# A minibinder for a DUF1707 and DUF2154 domain-containing protein

The target is a DUF1707 and DUF2154 domain-containing protein from a Geodermatophilaceae bacterium.

Target sequence: MEIQRREPSRPDRAPTDEQRAAGVDVLQEAVGEGRLTLGEFTDRVDVVLAAATTAELHVALADLPRDLPVVGSSSSAPAAFSVFGDIRVSGRWRLRERNRGMTVFGDVRFDLRDSVCAEAEVTIEGRTVFGDVVVVVPEGVEAELSGFTIFGDRRLQLAAVPRHPHTPLVRVNGFTLFGDIRVVSSAARDGSSRRRRALSHGRDPHSRGAPPPVYPPKGQAP

Starting binder: SEKRKMMKEFFEEAIEISEAMLRFLERRLEENPDGEDAEEIKRQIKMLKEGIEKLRKAFEKVFG

Co-folded model of the target and the binder:
């Protein structure tokens, strides 16, 4: 039996600031080595910082993968290009210093929630002509949006939460002609679809303009 | 302005890439008119022609 034995329970005392910092360092090393995705890192950091006891702190550090090969979406190259069809980069993939996707007839979508990252700053470049550029980051990851669209909207919709320390700065350069550019924060399974379904019955087939426009978040970054 | 220049260049690149792809697909269809993917190539040619027309009209509207 090859059990990696956790430390025995210690008295339930509040963690010191030093213990929390050490916990974050362990998580930072794990994400830098590709053992955690960016989303898993932010979730566990939240637990470390909010832990009321050392037992809770240890739970945040428990069962870290020992060696995870980076297994990602089909886009393993530093750039992805198409003319017909979408570029979708999601799942477990290595977030590089520069990451590019380009198509003409289709969308470009980068989902960073399950990516792995060792960089302090990264650039995501998405280009399309007839379609949208969408980048999804975990909550607490800081992102900036540059670029333009001619016939559409450009929106940065980050959750109003403090930036998690030791996460990369994500610089997004989005370009389209006919379509939108969006950078959004989301937890693992985005709750906004659930809220939209709860508020709207969504079954009216002849009135497709469901709720009128958009309810953008305030756009408060911290 | 600099932003308008960037938009114009991006627009020109989109037209150039689309026209290059159209030329490539037209040549490929000519070389293999009965190829396994000939019907898909014809569909892509139609999409490119319609897209290029839309791009050129929009370019004139924005930068003409």

None of these binders has been made or tested in a lab, so every structure and every effect on binding is a prediction.

## The start of helix 1

What does M7L do to the starting binder, our first reference? It is expected to reduce affinity sharply. M7, in the binder's first helix, rests against the target's loop residues F148 and I150, and with leucine the binder can no longer be placed reliably. Both side chains are hydrophobic, so shape may be the issue: leucine branches where methionine is slender and flexible.

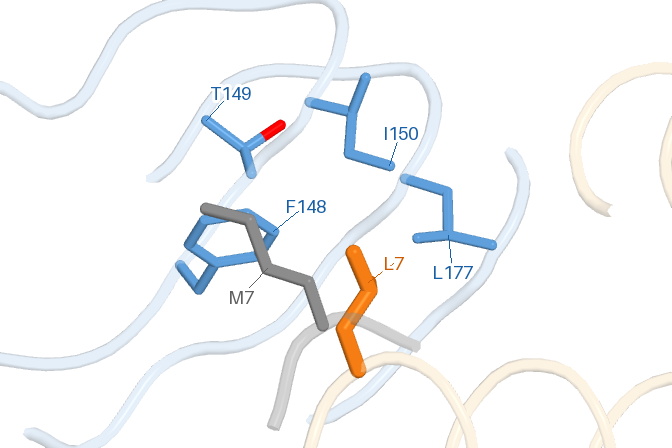
M7L beside target F148, T149, I150 and L177, with the old side chain in gray, the new one in orange and target residues in blue. These views use one predicted model apiece and draw its polar contacts as dashes; the text goes by what most predictions agree on, which may be fewer bonds.

How about K3L+F11L, in the same helix? A large loss of affinity is predicted, with no dependable binding pose. In the reference, K3 only grazes the target's F148, while F11 sits against I150 and L177. Losing that aromatic ring is the likelier cause, though the pair does not separate the two mutations.

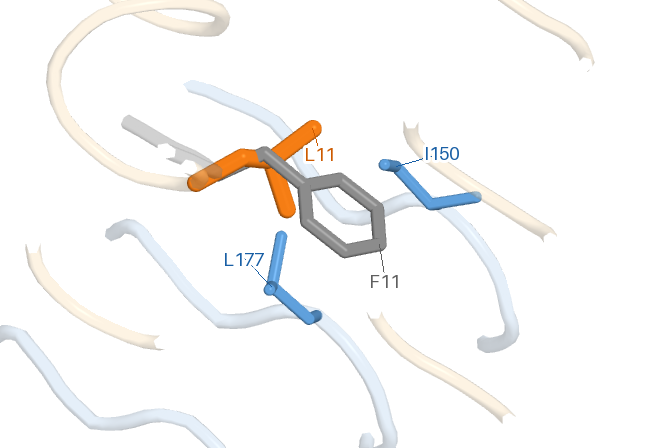
F11L with target I150 and L177.

## Both helices and the target's phenylalanines

What happens with K54L, in helix 2? Affinity is expected to fall. The binder's K54 lies against the target's F178, whereas leucine meets F130 instead. The pose shifts, and binder I17 picks up target M102. Lysine's long hydrocarbon stem can cover an aromatic ring while leaving its charge in water, which may suit this site better.

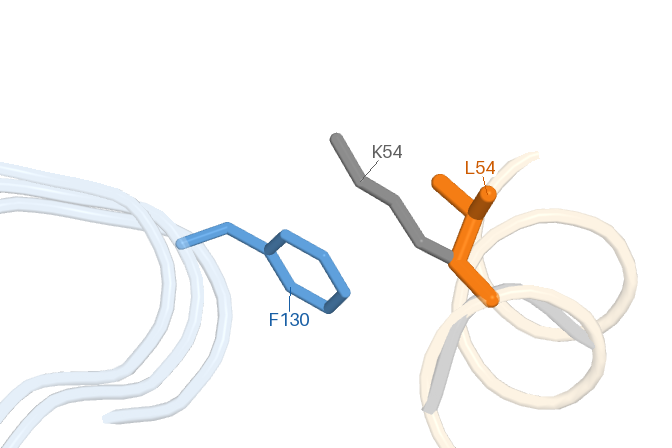
K54L near target F130, with the two designs superposed.

Does the charge reversal K3E matter? It should leave affinity about the same. Glutamate brushes the target's F148 just as lysine did, although binder M7 loses touch with I150. Charge seems unimportant at this peripheral position, and the reference stays.

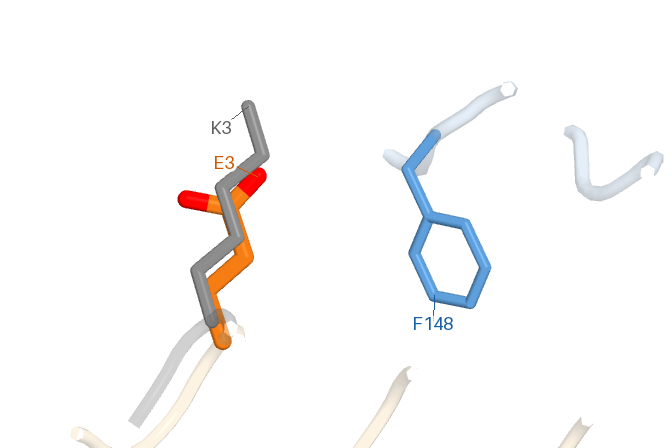
K3E with target F148.

What of M21L+L48F, one mutation in each helix? The pair is expected to reduce affinity greatly, and no convincing pose emerges. In the reference, M21 contacts the target's V83 and F84, and L48 contacts F84 and F105. Reshaping both side chains around F84 may spoil a close fit, but either could be responsible.

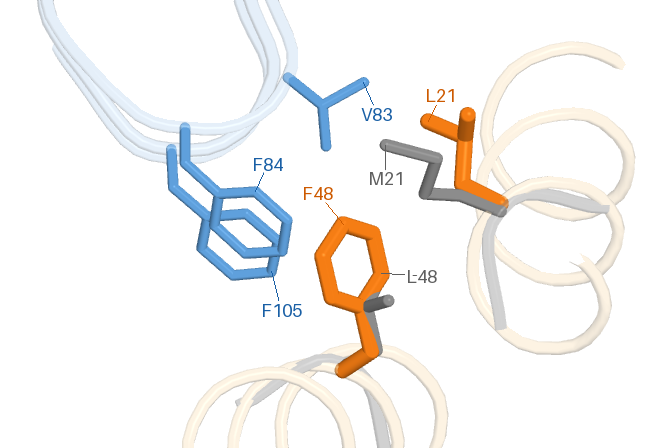
L48F and M21L with target V83, F84 and F105, the two designs superposed.

And L48Q on its own? Predicted affinity drops steeply, and the binder has no reliable placement. Leucine gives the target's F84 and F105 a nonpolar partner. Glutamine would put an amide against those rings, probably giving up hydrogen bonds to water without replacing them.

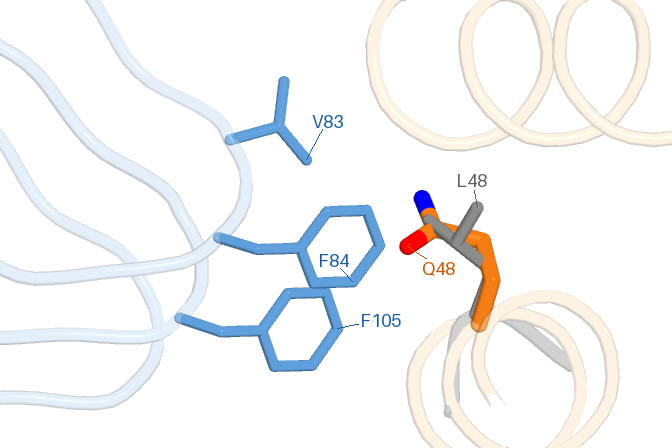
L48Q with target V83, F84 and F105, the two designs superposed.

How does M7Q+F24V fare, with both mutations in helix 1? It is expected to enhance affinity, and it becomes the reference. Q7 keeps methionine's contact with the target's F148 but not with I150, while binder position 24 makes no consistent contact as either residue. These contacts do not explain the gain, and this mutant alone cannot assign it to either mutation.

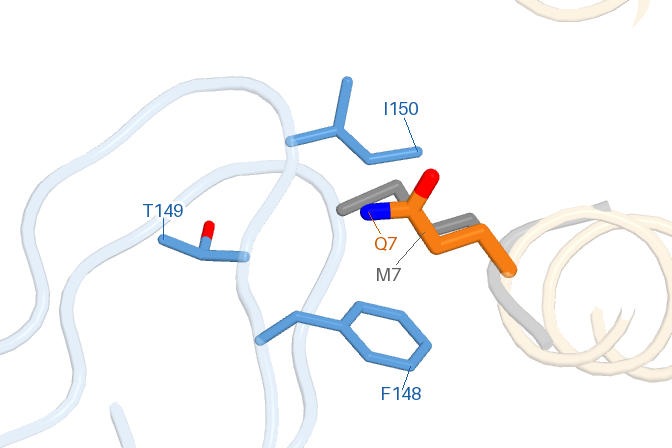
M7Q with target F148, T149 and I150.

## Along helix 2

What comes of M47F+A58G? The prediction is weaker binding. The binder's M47 reaches both F84 and F105 on the target, but phenylalanine keeps only F84. Farther along, glycine gives up the contact that A58 made with the target's F151. Either loss could matter.

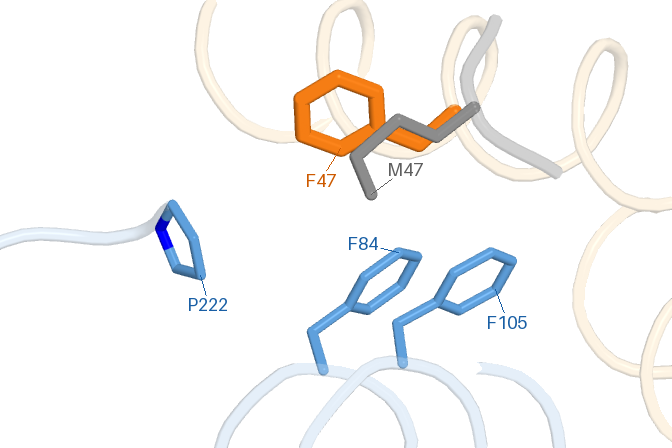
M47F with target F84, F105 and P222.

What does A58G do alone? This mutation is expected to enhance affinity and is carried forward. G58 only skims the target's F151, but binder F11 gains a contact with F178. Glycine usually costs a helix some stability, yet removing the methyl group may let this one settle better against the target. The result also points to M47F as the liability in the previous pair.

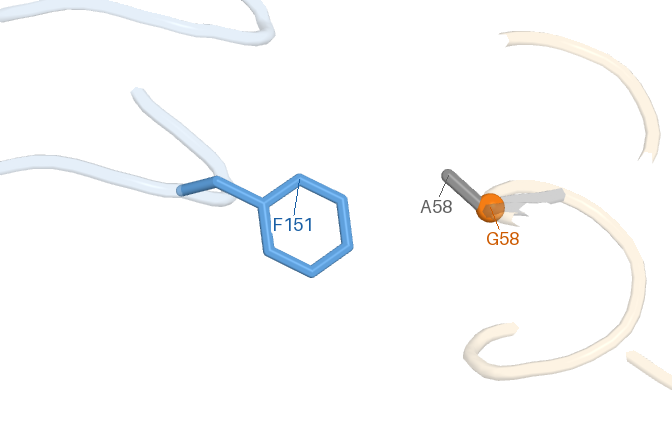
A58G near target F151, with the two designs superposed.

Where does R28E+K54P leave the binder? Affinity is expected to be far lower, and the pose becomes uncertain. R28, in helix 1, has no regular partner on the target, while K54 now lies against both F130 and F178. Proline cannot offer that reach and lacks the backbone hydrogen that a helix needs. It is the natural suspect, although the charge reversal may contribute.

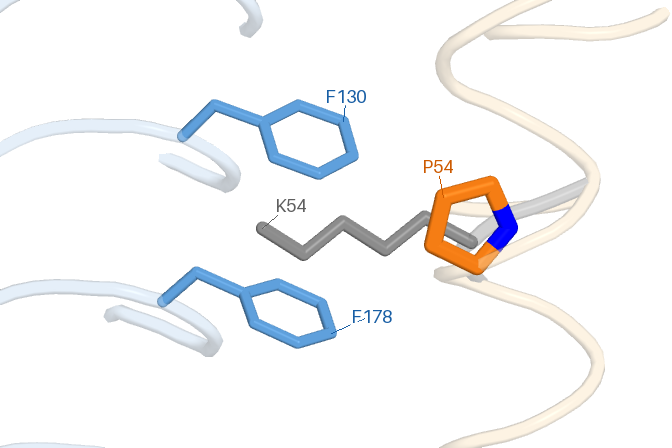
K54P with target F130 and F178, the two designs superposed.

What about R28K+V62A? The mutant is expected to bind less tightly. Neither arginine nor lysine at 28 holds on to the target. At the end of helix 2, V62 contacts the target's F151, whereas alanine just brushes I150. Binder K61 and F63 gain contacts with F151 and I150, respectively, but these apparently do not compensate. The smaller side chain at 62 is a plausible cause, though it is not tested alone.

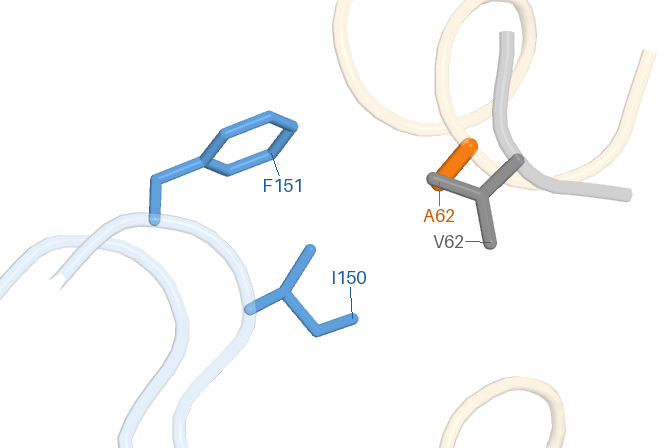
V62A with target I150 and F151.

## The target's F148 and F84 loops

What if Q7M restores the original methionine? Doing so is expected to reduce affinity. Both residues touch the target's F148, but with methionine, binder F11 loses F178. This isolates a benefit of glutamine in the current reference. Given the leucine result too, position 7 may prefer an unbranched stem with a polar tip that can face water.

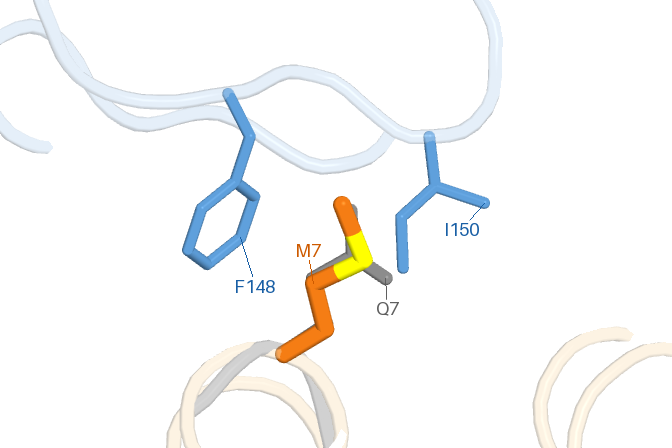
Q7M with target F148 and I150.

How does F10M+M21W play out in helix 1? Predicted affinity goes down. The binder's F10 lies among the target's R127, F148, F175, T176 and L177, and methionine retains all but R127. W21 touches target V83 as M21 did, while binder L25 loses F84. The missing ring at 10 or the added bulk at 21 could each be the cause.

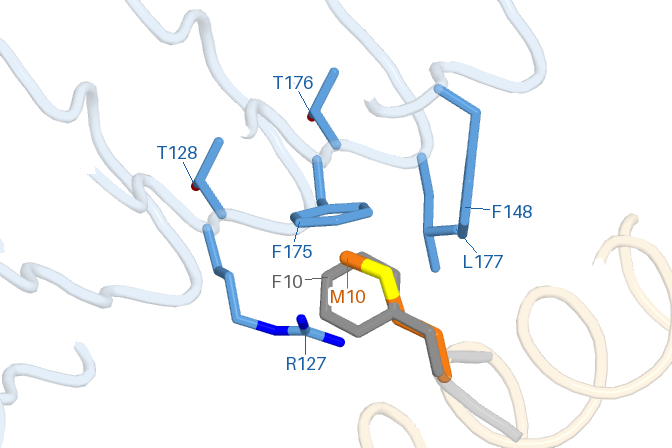
F10M with target R127, T128, F148, F175, T176 and L177.

What is the effect of Q44E, in helix 2? It is expected to weaken binding. Both side chains lie against the target's F84, but binder F11 again loses F178. The two residues are nearly identical in shape, so a negative charge may be less welcome beside this ring than a neutral amide.

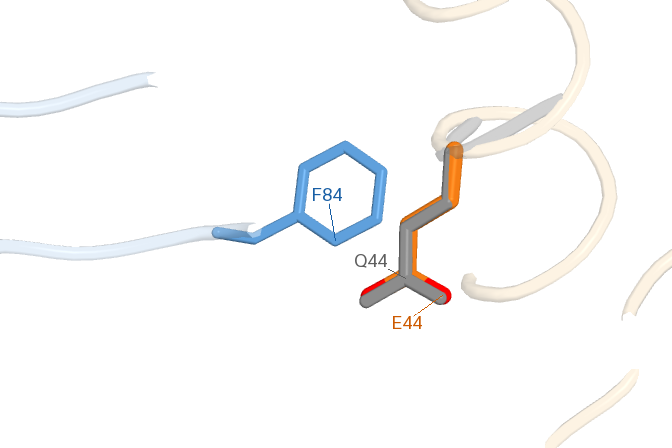
Q44E near target F84, with the two designs superposed.

## The middle and end of helix 1

What does R27H bring? It is expected to enhance affinity, making this mutant the reference. R27 had no lasting contact, whereas histidine rests against R20 and L49 in the target's helices. New contacts also form from binder A20 to target T42, M21 to F41, and R28 to D17. A compact, mostly neutral ring probably sits beside the target's R20 more easily than another positive charge, letting the helical region close against the binder.

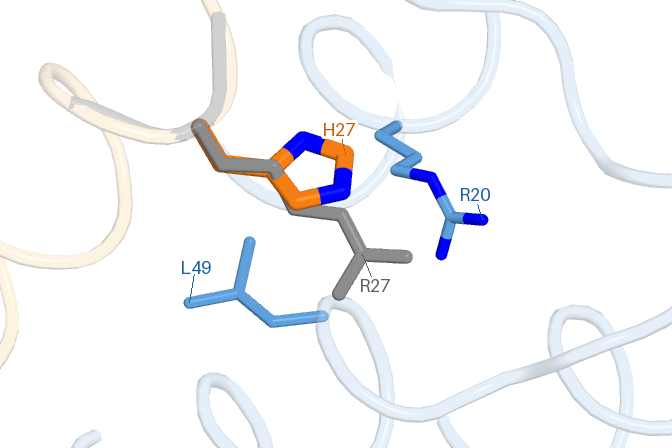
R27H near target R20 and L49, with the two designs superposed.

Does S18T make a difference? Little change in affinity is expected. Threonine, like serine, only grazes the target's V104, and the binder's V24 loses its contact with target L49. The extra methyl group appears to add nothing useful, so S18 stays.

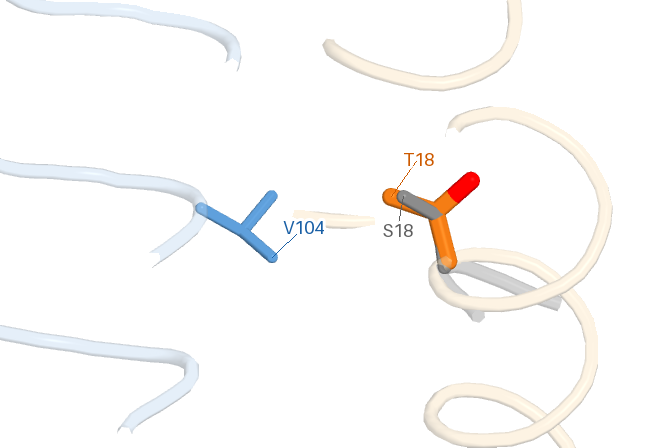
S18T with target V104.

## The full interface

The best design carries M7Q+F24V+R27H+A58G. It has a confidently modelled interface and is expected to bind much more tightly than the starting binder.

Final binder: SEKRKMQKEFFEEAIEISEAMLRVLEHRLEENPDGEDAEEIKRQIKMLKEGIEKLRKGFEKVFG

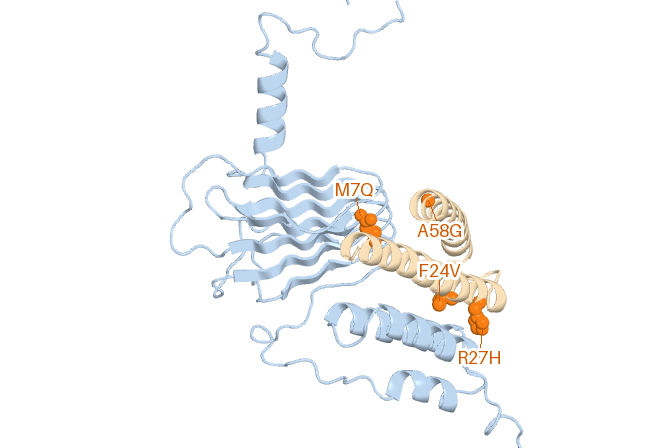
The final complex, with the target in pale blue, the binder in pale orange and side chains that differ from the start as orange spheres.

The predictions favor a closely fitted hydrophobic face against the target's phenylalanine-rich loops and strands. In helix 1, that means keeping aromatic F10 against the target's F148, F175 and L177, and F11 against I150, F151 and F178. Binder M21, L25, M47 and L48 supply aliphatic side chains around the target's V83, F84 and F105. In helix 2, L55 covers the target's V129 and F130, and V62 covers F151. Of these positions, only 48 was changed alone, so support for the rest is less direct.

More hydrophobicity is not always favored. The binder does best with glutamine at 7 and 44, lysine's long stem at 54, and glycine at 58. Facing the target's helices, it favors histidine at 27, while its V24 meets target V24 and L49, and its R23 and R28 form salt bridges with target D46 and D17. Binder positions 3 and 18 tolerate the polar swaps tried.

The predictions argue against leucine at 7 or 54, glutamine at 48, and a negative charge at 44. Phenylalanine at 47 and proline within helix 2 also look worth avoiding, as does shrinking the side chains at 10, 11 or 62, though that evidence comes from paired mutations.